Side-chain replacements in a minibinder against sialic acid O-acetyltransferase

The target is a sialic acid O-acetyltransferase from Bacteroidales: MNNLIIIGARGFGREVYNLFLDCYKDDREWSCKGYLDSKSDALDGYEGYPPILCSPEDYVIDKDDVFVCALGDVKWKKYYVDLMSDKGASFVSLIHPTAKVSMNTTFGSGCIITANVLLSCDVHVGKFVTIMRNAVLGHDCKVNDWSHLGAFTFFGGGSEIGRLCTVHPGAQILPHKKVKDNAVVGAGSVVILTVKEGTTVMGIPAKKMDY

The starting binder is a helical miniprotein of 94 residues: SAEARFRAELREAMKIAREELGVSPQEFKDQLREMVRELKDFIAGFKAANGSTAESRAIVRAMEEQLRALKRILRTVISNIKEDGGDDDDGDDD

In silico complex, binder last:
């Protein structure tokens, strides 16, 4: 028996509940127990969602509880995953039925892979990676822990995304290019050169933002 | 002009790729062509699998915008290689 608890009851948390339904609504081994969020009224005005149970800080883990983190910000995701893991939480991956996972492709625990994602062959995805709808990862791509790949992103074969990266919707990474740890790629950008650690790039072609 | 600025920015990126990453202009062009081909193939597969609903058409339009952006970059790279006296062997096609 798997009783899913979703960390975060905001817009992405509502999307993750719908992902759960697409995966397991007819599976008797699964139920969704509810959300963890410090804002107890976060679902006010929205119908059909399970309840907000309490904050992540206050939650006492029960037998058969399993967790997924529905926070879009990679640093807050890591923070709350670490907090719940220190309490003994077990994290699961949710993979939309329409996603294609090709030969020899692997992913770690705690991943969220949504509708119409294509993971080509020999792709290696780390832990707690979120890949939003219609993203495409070419052959031999590598995506390291915690990173968030937005909707409609496209990753050329052999490209590598570091840890704690955010690649915003519509961005494209050329084959064999690296986006190093903690980097941010702005929406709709086309990355044609290595993105250095901790930098934010934007545009077509993508350039470091000097702020 | 906006076109001249776009060309200049892309020429600078090509220079950086050569000098700092060891990627020749020809390799740079070939990487762009690979990505264009991959995205074209993905769009075609998506259309075949999902039909022509309002939702799927909107998704296709978004992907076609991505494809147009890549093709613009590719054309500019080819043009820059020709202006610099390089050999351009991309004979076809889109």
């Amino acid at each position: 028996m798997n009783n899913l608890i979703i960390i975060g009851a905001r817009g992405f948390g509502r999307e993750v509940y719908n992902l759960f339904l697409d995966c397991y609504k007819d599976d008797r081994e699964w139920s969704c127990k509810g959300y963890l969020d410090s804002k107890s009224d976060a679902l006010d005005g929205y119908e059909g969602y399970p309840p907000i149970l309490c904050s992540p800080e206050d939650y006492v883990i029960d037998k058969d509880d399993v967790f997924v983190c529905a926070l879009g910000d990679v640093k807050w995701k890591k923070y709350y995953v670490d907090l719940m893991s220190d309490k003994g939480a077990s994290f699961v991956s949710l993979i939309h039925p329409t996603a294609k996972v090709s030969m020899n492709t692997t992913f770690g625990s705690g991943c969220i892979i949504t509708a119409n994602v294509l993971l080509s062959c020999d792709v290696h995805v780390g832990k707690f990676v979120t890949i939003m709808r219609n993203a495409v990862l070419g052959h031999d791509c590598k995506v390291n822990d915690w990173s968030h790949l937005g909707a409609f992103t496209f990753f050329g074969g052999g490209s590598e995304i570091g840890r704690l990266c955010t690649v915003h919707p519509g961005a494209q990474i050329l084959p064999h290019k690296k986006v190093k740890d903690n980097a941010v790629v702005g929406a709709g950008s086309v990355v044609i050169l290595t993105v250095k650690e901790g930098t934010t790039v934007m545009g077509i072609p993508a350039k470091k933002m000097d702020y | 002009s906006a076109e001249a600025r776009f060309r200049a920015e892309l020429r600078e990126a090509m220079k950086i790729a050569r000098e700092e990453l060891g990627v020749s202009p020809q390799e740079f062009k070939d990487q762009l062509r690979e990505m264009v081909r991959e995205l074209k193939d993905f769009i075609a597969g998506f259309k075949a699998a999902n039909g022509s609903t309002a939702e799927s058409r909107a998704i296709v339009r978004a992907m076609e915008e991505q494809l147009r952006a890549l093709k613009r970059i590719l054309r500019t790279v080819i043009s820059n290689i020709k202006e610099d006296g390089g050999d351009d062997d991309d004979g076809d096609d889109d």

The site is made of target loops. Binder helix 1 lies against target residues from Ile192 to Lys207, helix 2 covers Phe154 and the stretch around Leu174, and helix 3 meets Phe152, Gln172 and Val190. All structures and binding effects here are computed predictions, not experimental measurements. Each variant makes one replacement in the parent, the best design so far.

Binder Glu38, on helix 2, rests against target Phe154. What follows from changing Glu38 to Arg?

Prediction: The replacement is predicted to be damaging. No reliable bound arrangement emerges, so it is only a guess that the reversed charge or longer side chain is responsible.

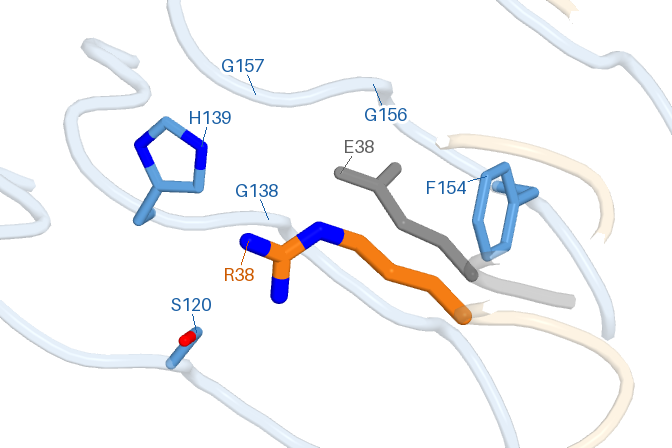
Glu38 (gray) to Arg (orange), with target residues in blue, including His139, Phe154, Gly156 and Gly157. Only one of the repeated predictions is pictured each time, with dashes for its possible hydrogen bonds; some don't hold up in repeat predictions, and the text doesn't count them.

On helix 1, binder Glu9 lies against target Lys207. How does Glu9 to Tyr fare?

Prediction: A damaging effect is expected. The variant cannot be placed with confidence, but removing a negative charge beside a lysine plausibly costs an attraction.

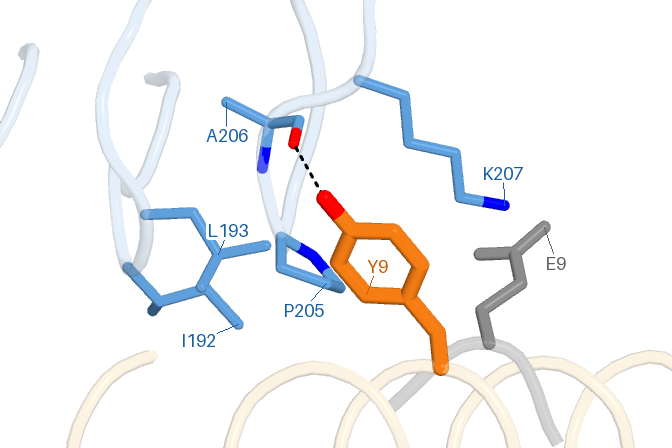
Glu9 to Tyr, near target Pro205, Ala206 and Lys207.

Binder Ala17, also on helix 1, only grazes target Leu193. What does Ala17 to Trp do?

Prediction: Tryptophan is predicted to be damaging. Its position is uncertain, though there may be too little room for so large a ring.

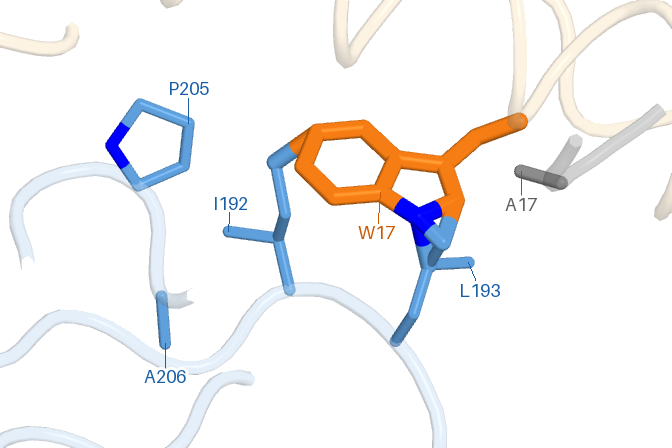
Ala17 to Trp, with target Ile192, Leu193 and Pro205.

Binder Ala62, on helix 3, touches target Phe152. What is the effect of Ala62 to Ile?

Prediction: This is predicted to be advantageous, and the variant becomes the parent. Ile62 meets the same ring, probably covering more of it with nonpolar surface.

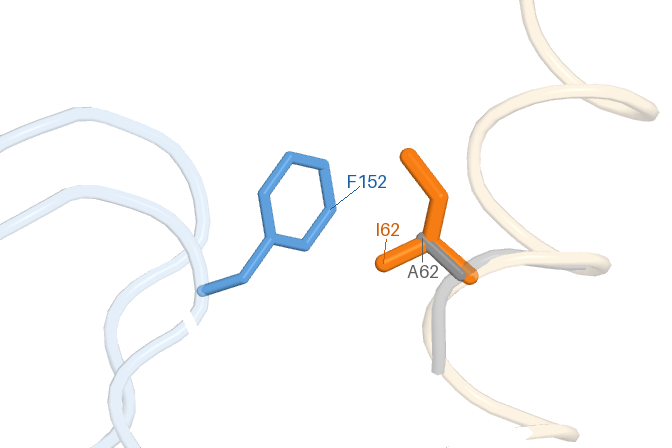
Ala62 to Ile, beside target Phe152.

The parent now holds Ile62 against target Phe152. How does Ile62 to Phe compare?

Prediction: The change is modelled as damaging, so Ile62 stays. Phe62 keeps the Phe152 contact and also reaches target Gly170. The contacts do not explain the loss, although a rigid ring may fit less comfortably than a branched chain.

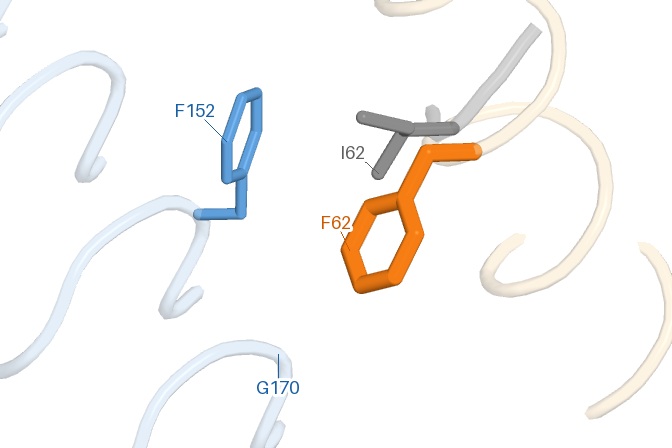
Ile62 to Phe, with target Phe152 and Gly170.

Binder Ile59, a turn earlier on helix 3, also leans on target Phe152. What happens with Ile59 to Phe?

Prediction: It is predicted to be severely damaging. With no dependable structure of the complex, crowding between the rings is only a possible cause.

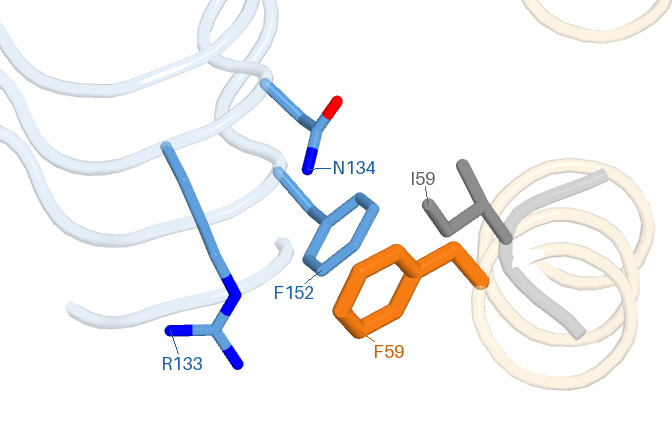
Ile59 to Phe, near target Arg133, Asn134 and Phe152.

Binder Met35, on helix 2, nestles among target Phe154, Gln172, Ile173, Leu174 and Pro175. What comes of Met35 to Ser?

Prediction: A strongly damaging effect is predicted. The binding geometry is unresolved, but small, polar serine is unlikely to fill the space that methionine occupies.

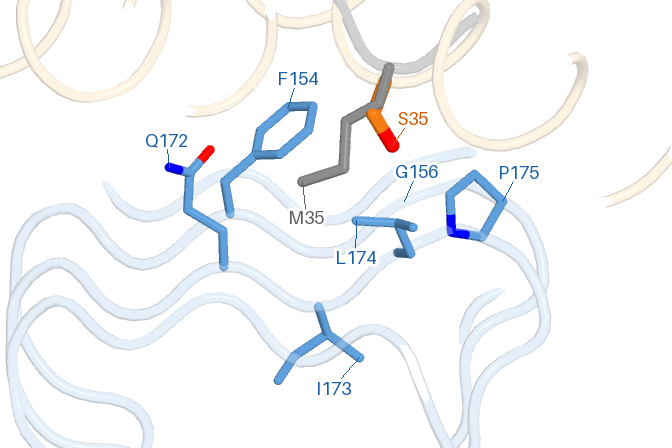
Met35 to Ser, among target Phe154, Gln172, Leu174 and Pro175.

On helix 3, binder Met63 contacts target Phe152. How does Met63 to Tyr turn out?

Prediction: Tyrosine is predicted to be tolerated, with essentially no change, and the parent keeps Met63. Tyr63 still touches Phe152 and hydrogen bonds to the target backbone at Asn134. Helix 2 gains some contacts and loses others, so the effects may cancel.

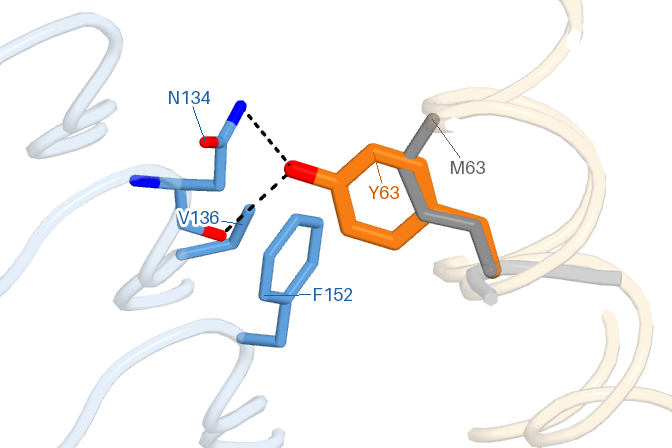
Met63 to Tyr, with target Asn134, Val136 and Phe152.

Binder Leu39, on helix 2, sits against target Phe154. What results from Leu39 to Trp?

Prediction: The replacement is expected to be highly damaging. Trp39 touches target Val136 as well as Phe154, and binder Glu9 picks up target Pro205. These added contacts do not account for the result; perhaps the bulky ring strains the fit.

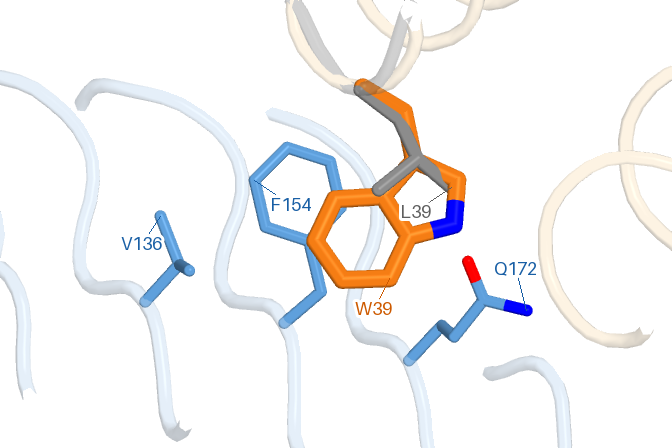
Leu39 to Trp, near target Val136, Phe154 and Gln172.

Binder Leu70, on helix 3, presses on target Gln172. What does Leu70 to Val bring?

Prediction: Valine is predicted to be strongly advantageous and is carried forward. It only brushes target Gln172 and Val190. On helix 2, Glu34 gains contact with target Pro175 and a hydrogen bond to His176, and Glu38 settles against target Phe154, while Gln31 and Met35 lose touch with target Pro175 and Ile173, respectively. The shorter side chain may let the binder seat itself better.

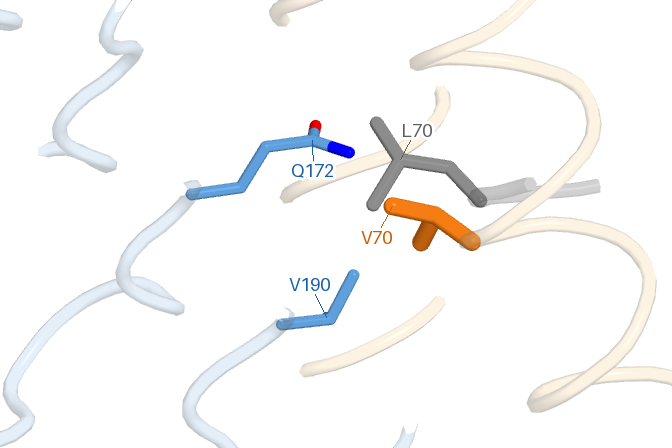
Leu70 to Val, beside target Gln172 and Val190.

Binder Phe42, on helix 2, spans target Leu118, Val136 and Phe154. How does Phe42 to Leu fare?

Prediction: In the model it is severely damaging. Leu42 retains Val136 and Phe154 but misses Leu118, and binder Glu38 loses target Gly156. This nonpolar patch seems to need the reach of the ring.

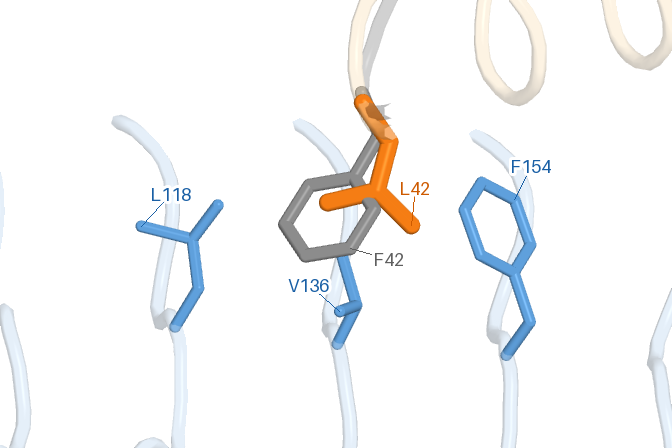
Phe42 to Leu, with target Leu118, Val136 and Phe154.

In the current parent, Glu38 touches target Phe154 and Gly156 and hydrogen bonds to the Gly157 backbone. What does Glu38 to Arg do in this setting?

Prediction: Here arginine is predicted to be strongly damaging. It keeps only Phe154, while binder Glu34 and Met35 lose target Pro175 and Glu34 loses its bond to His176. A likely reason is that glutamate can accept a hydrogen bond from a backbone NH, whereas arginine's side chain cannot.

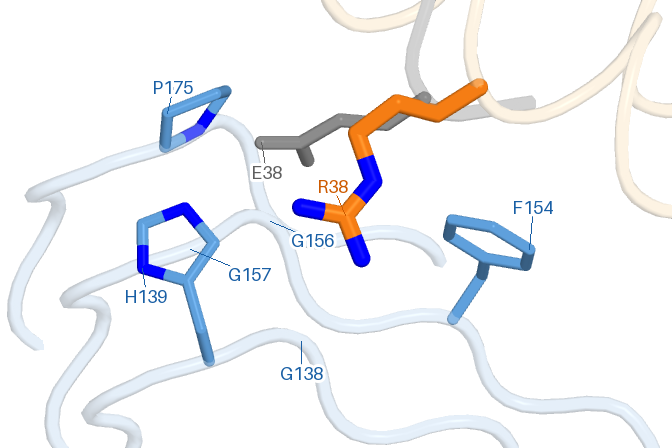
Glu38 to Arg, with target Phe154, Gly156, Gly157 and Pro175.

Starting from those same contacts with target Phe154, Gly156 and Gly157, what about Glu38 to His?

Prediction: A damaging result is computed. His38 also keeps only Phe154, and the bond from binder Glu34 to target His176 is again lost. Both replacements suggest that this glycine-rich loop prefers a carboxylate.

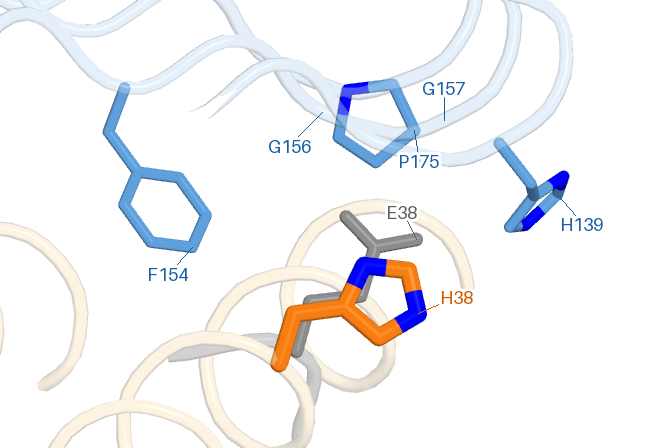
Glu38 to His, near target His139, Phe154, Gly156 and Gly157.

Binder Ile73, on helix 3, lies against target Val190 and Ile204. What is the effect of Ile73 to Trp?

Prediction: The change is predicted to be very damaging. No trustworthy placement is found, but tryptophan may be too large for this aliphatic patch.

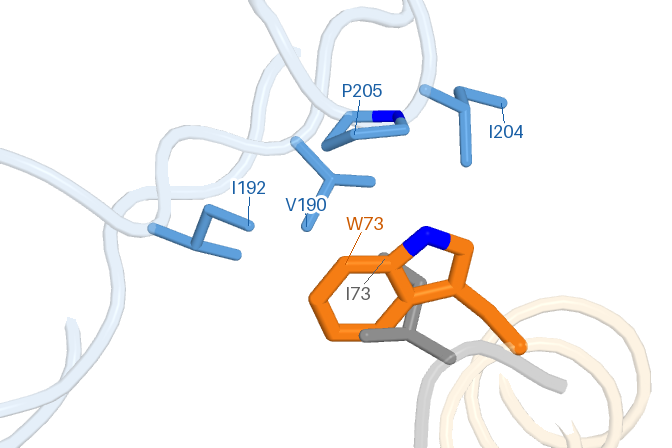
Ile73 to Trp, overlaid on the parent's pose, with target Val190, Ile192, Ile204 and Pro205.

Binder Leu21, on helix 1, makes only glancing contact with target Leu193 and Thr194. What follows from Leu21 to Glu?

Prediction: Glutamate is predicted to be advantageous and is kept. Glu21 forms a salt bridge with target Lys177, rests on Leu193 and hydrogen bonds to both the backbone and side chain of Thr194. Binder Glu20 also gains a salt bridge with target Lys196. This polar, positively charged edge probably suits an acid better than a hydrocarbon.

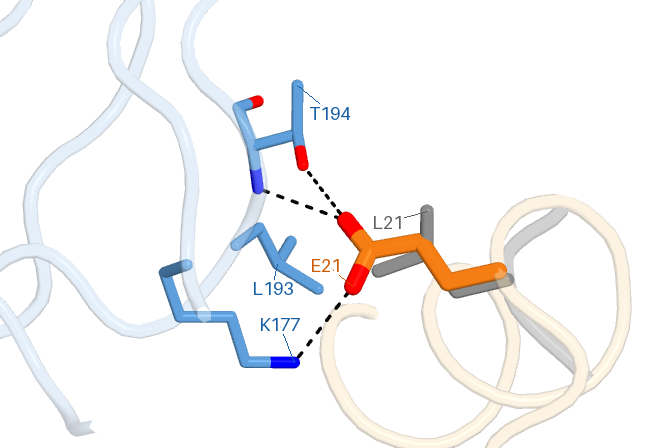
Leu21 to Glu, with target Lys177, Leu193 and Thr194.

The best design overall combines Ala62 to Ile, Leu70 to Val and Leu21 to Glu, and is predicted to bind far better than the starting binder: SAEARFRAELREAMKIAREEEGVSPQEFKDQLREMVRELKDFIAGFKAANGSTAESRAIVRIMEEQLRAVKRILRTVISNIKEDGGDDDDGDDD

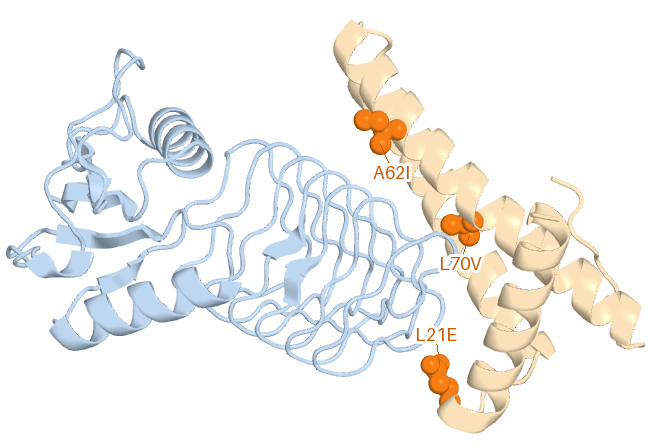
The final complex, with the target pale blue, the binder pale orange and the replaced side chains as orange spheres.

Against this target, the predictions favor a closely fitted nonpolar center. Binder Met35, Leu39 and Phe42 supply a long flexible chain, a medium aliphatic chain and an aromatic ring around target Phe154. Branched Ile59 and Ile62 suit target Phe152, Ile73 suits target Val190 and Ile204, and compact valine is preferred at binder position 70.

Around that center, they favor glutamates: Glu9 by target Lys207, Glu21 by target Lys177 and Thr194, and Glu38 at the backbone of target Gly157. They disfavor giving up those acids, shrinking Met35 or Phe42, and placing bulky aromatics at binder positions 17, 39, 59, 62 or 73, even where the larger side chain touches more of the target.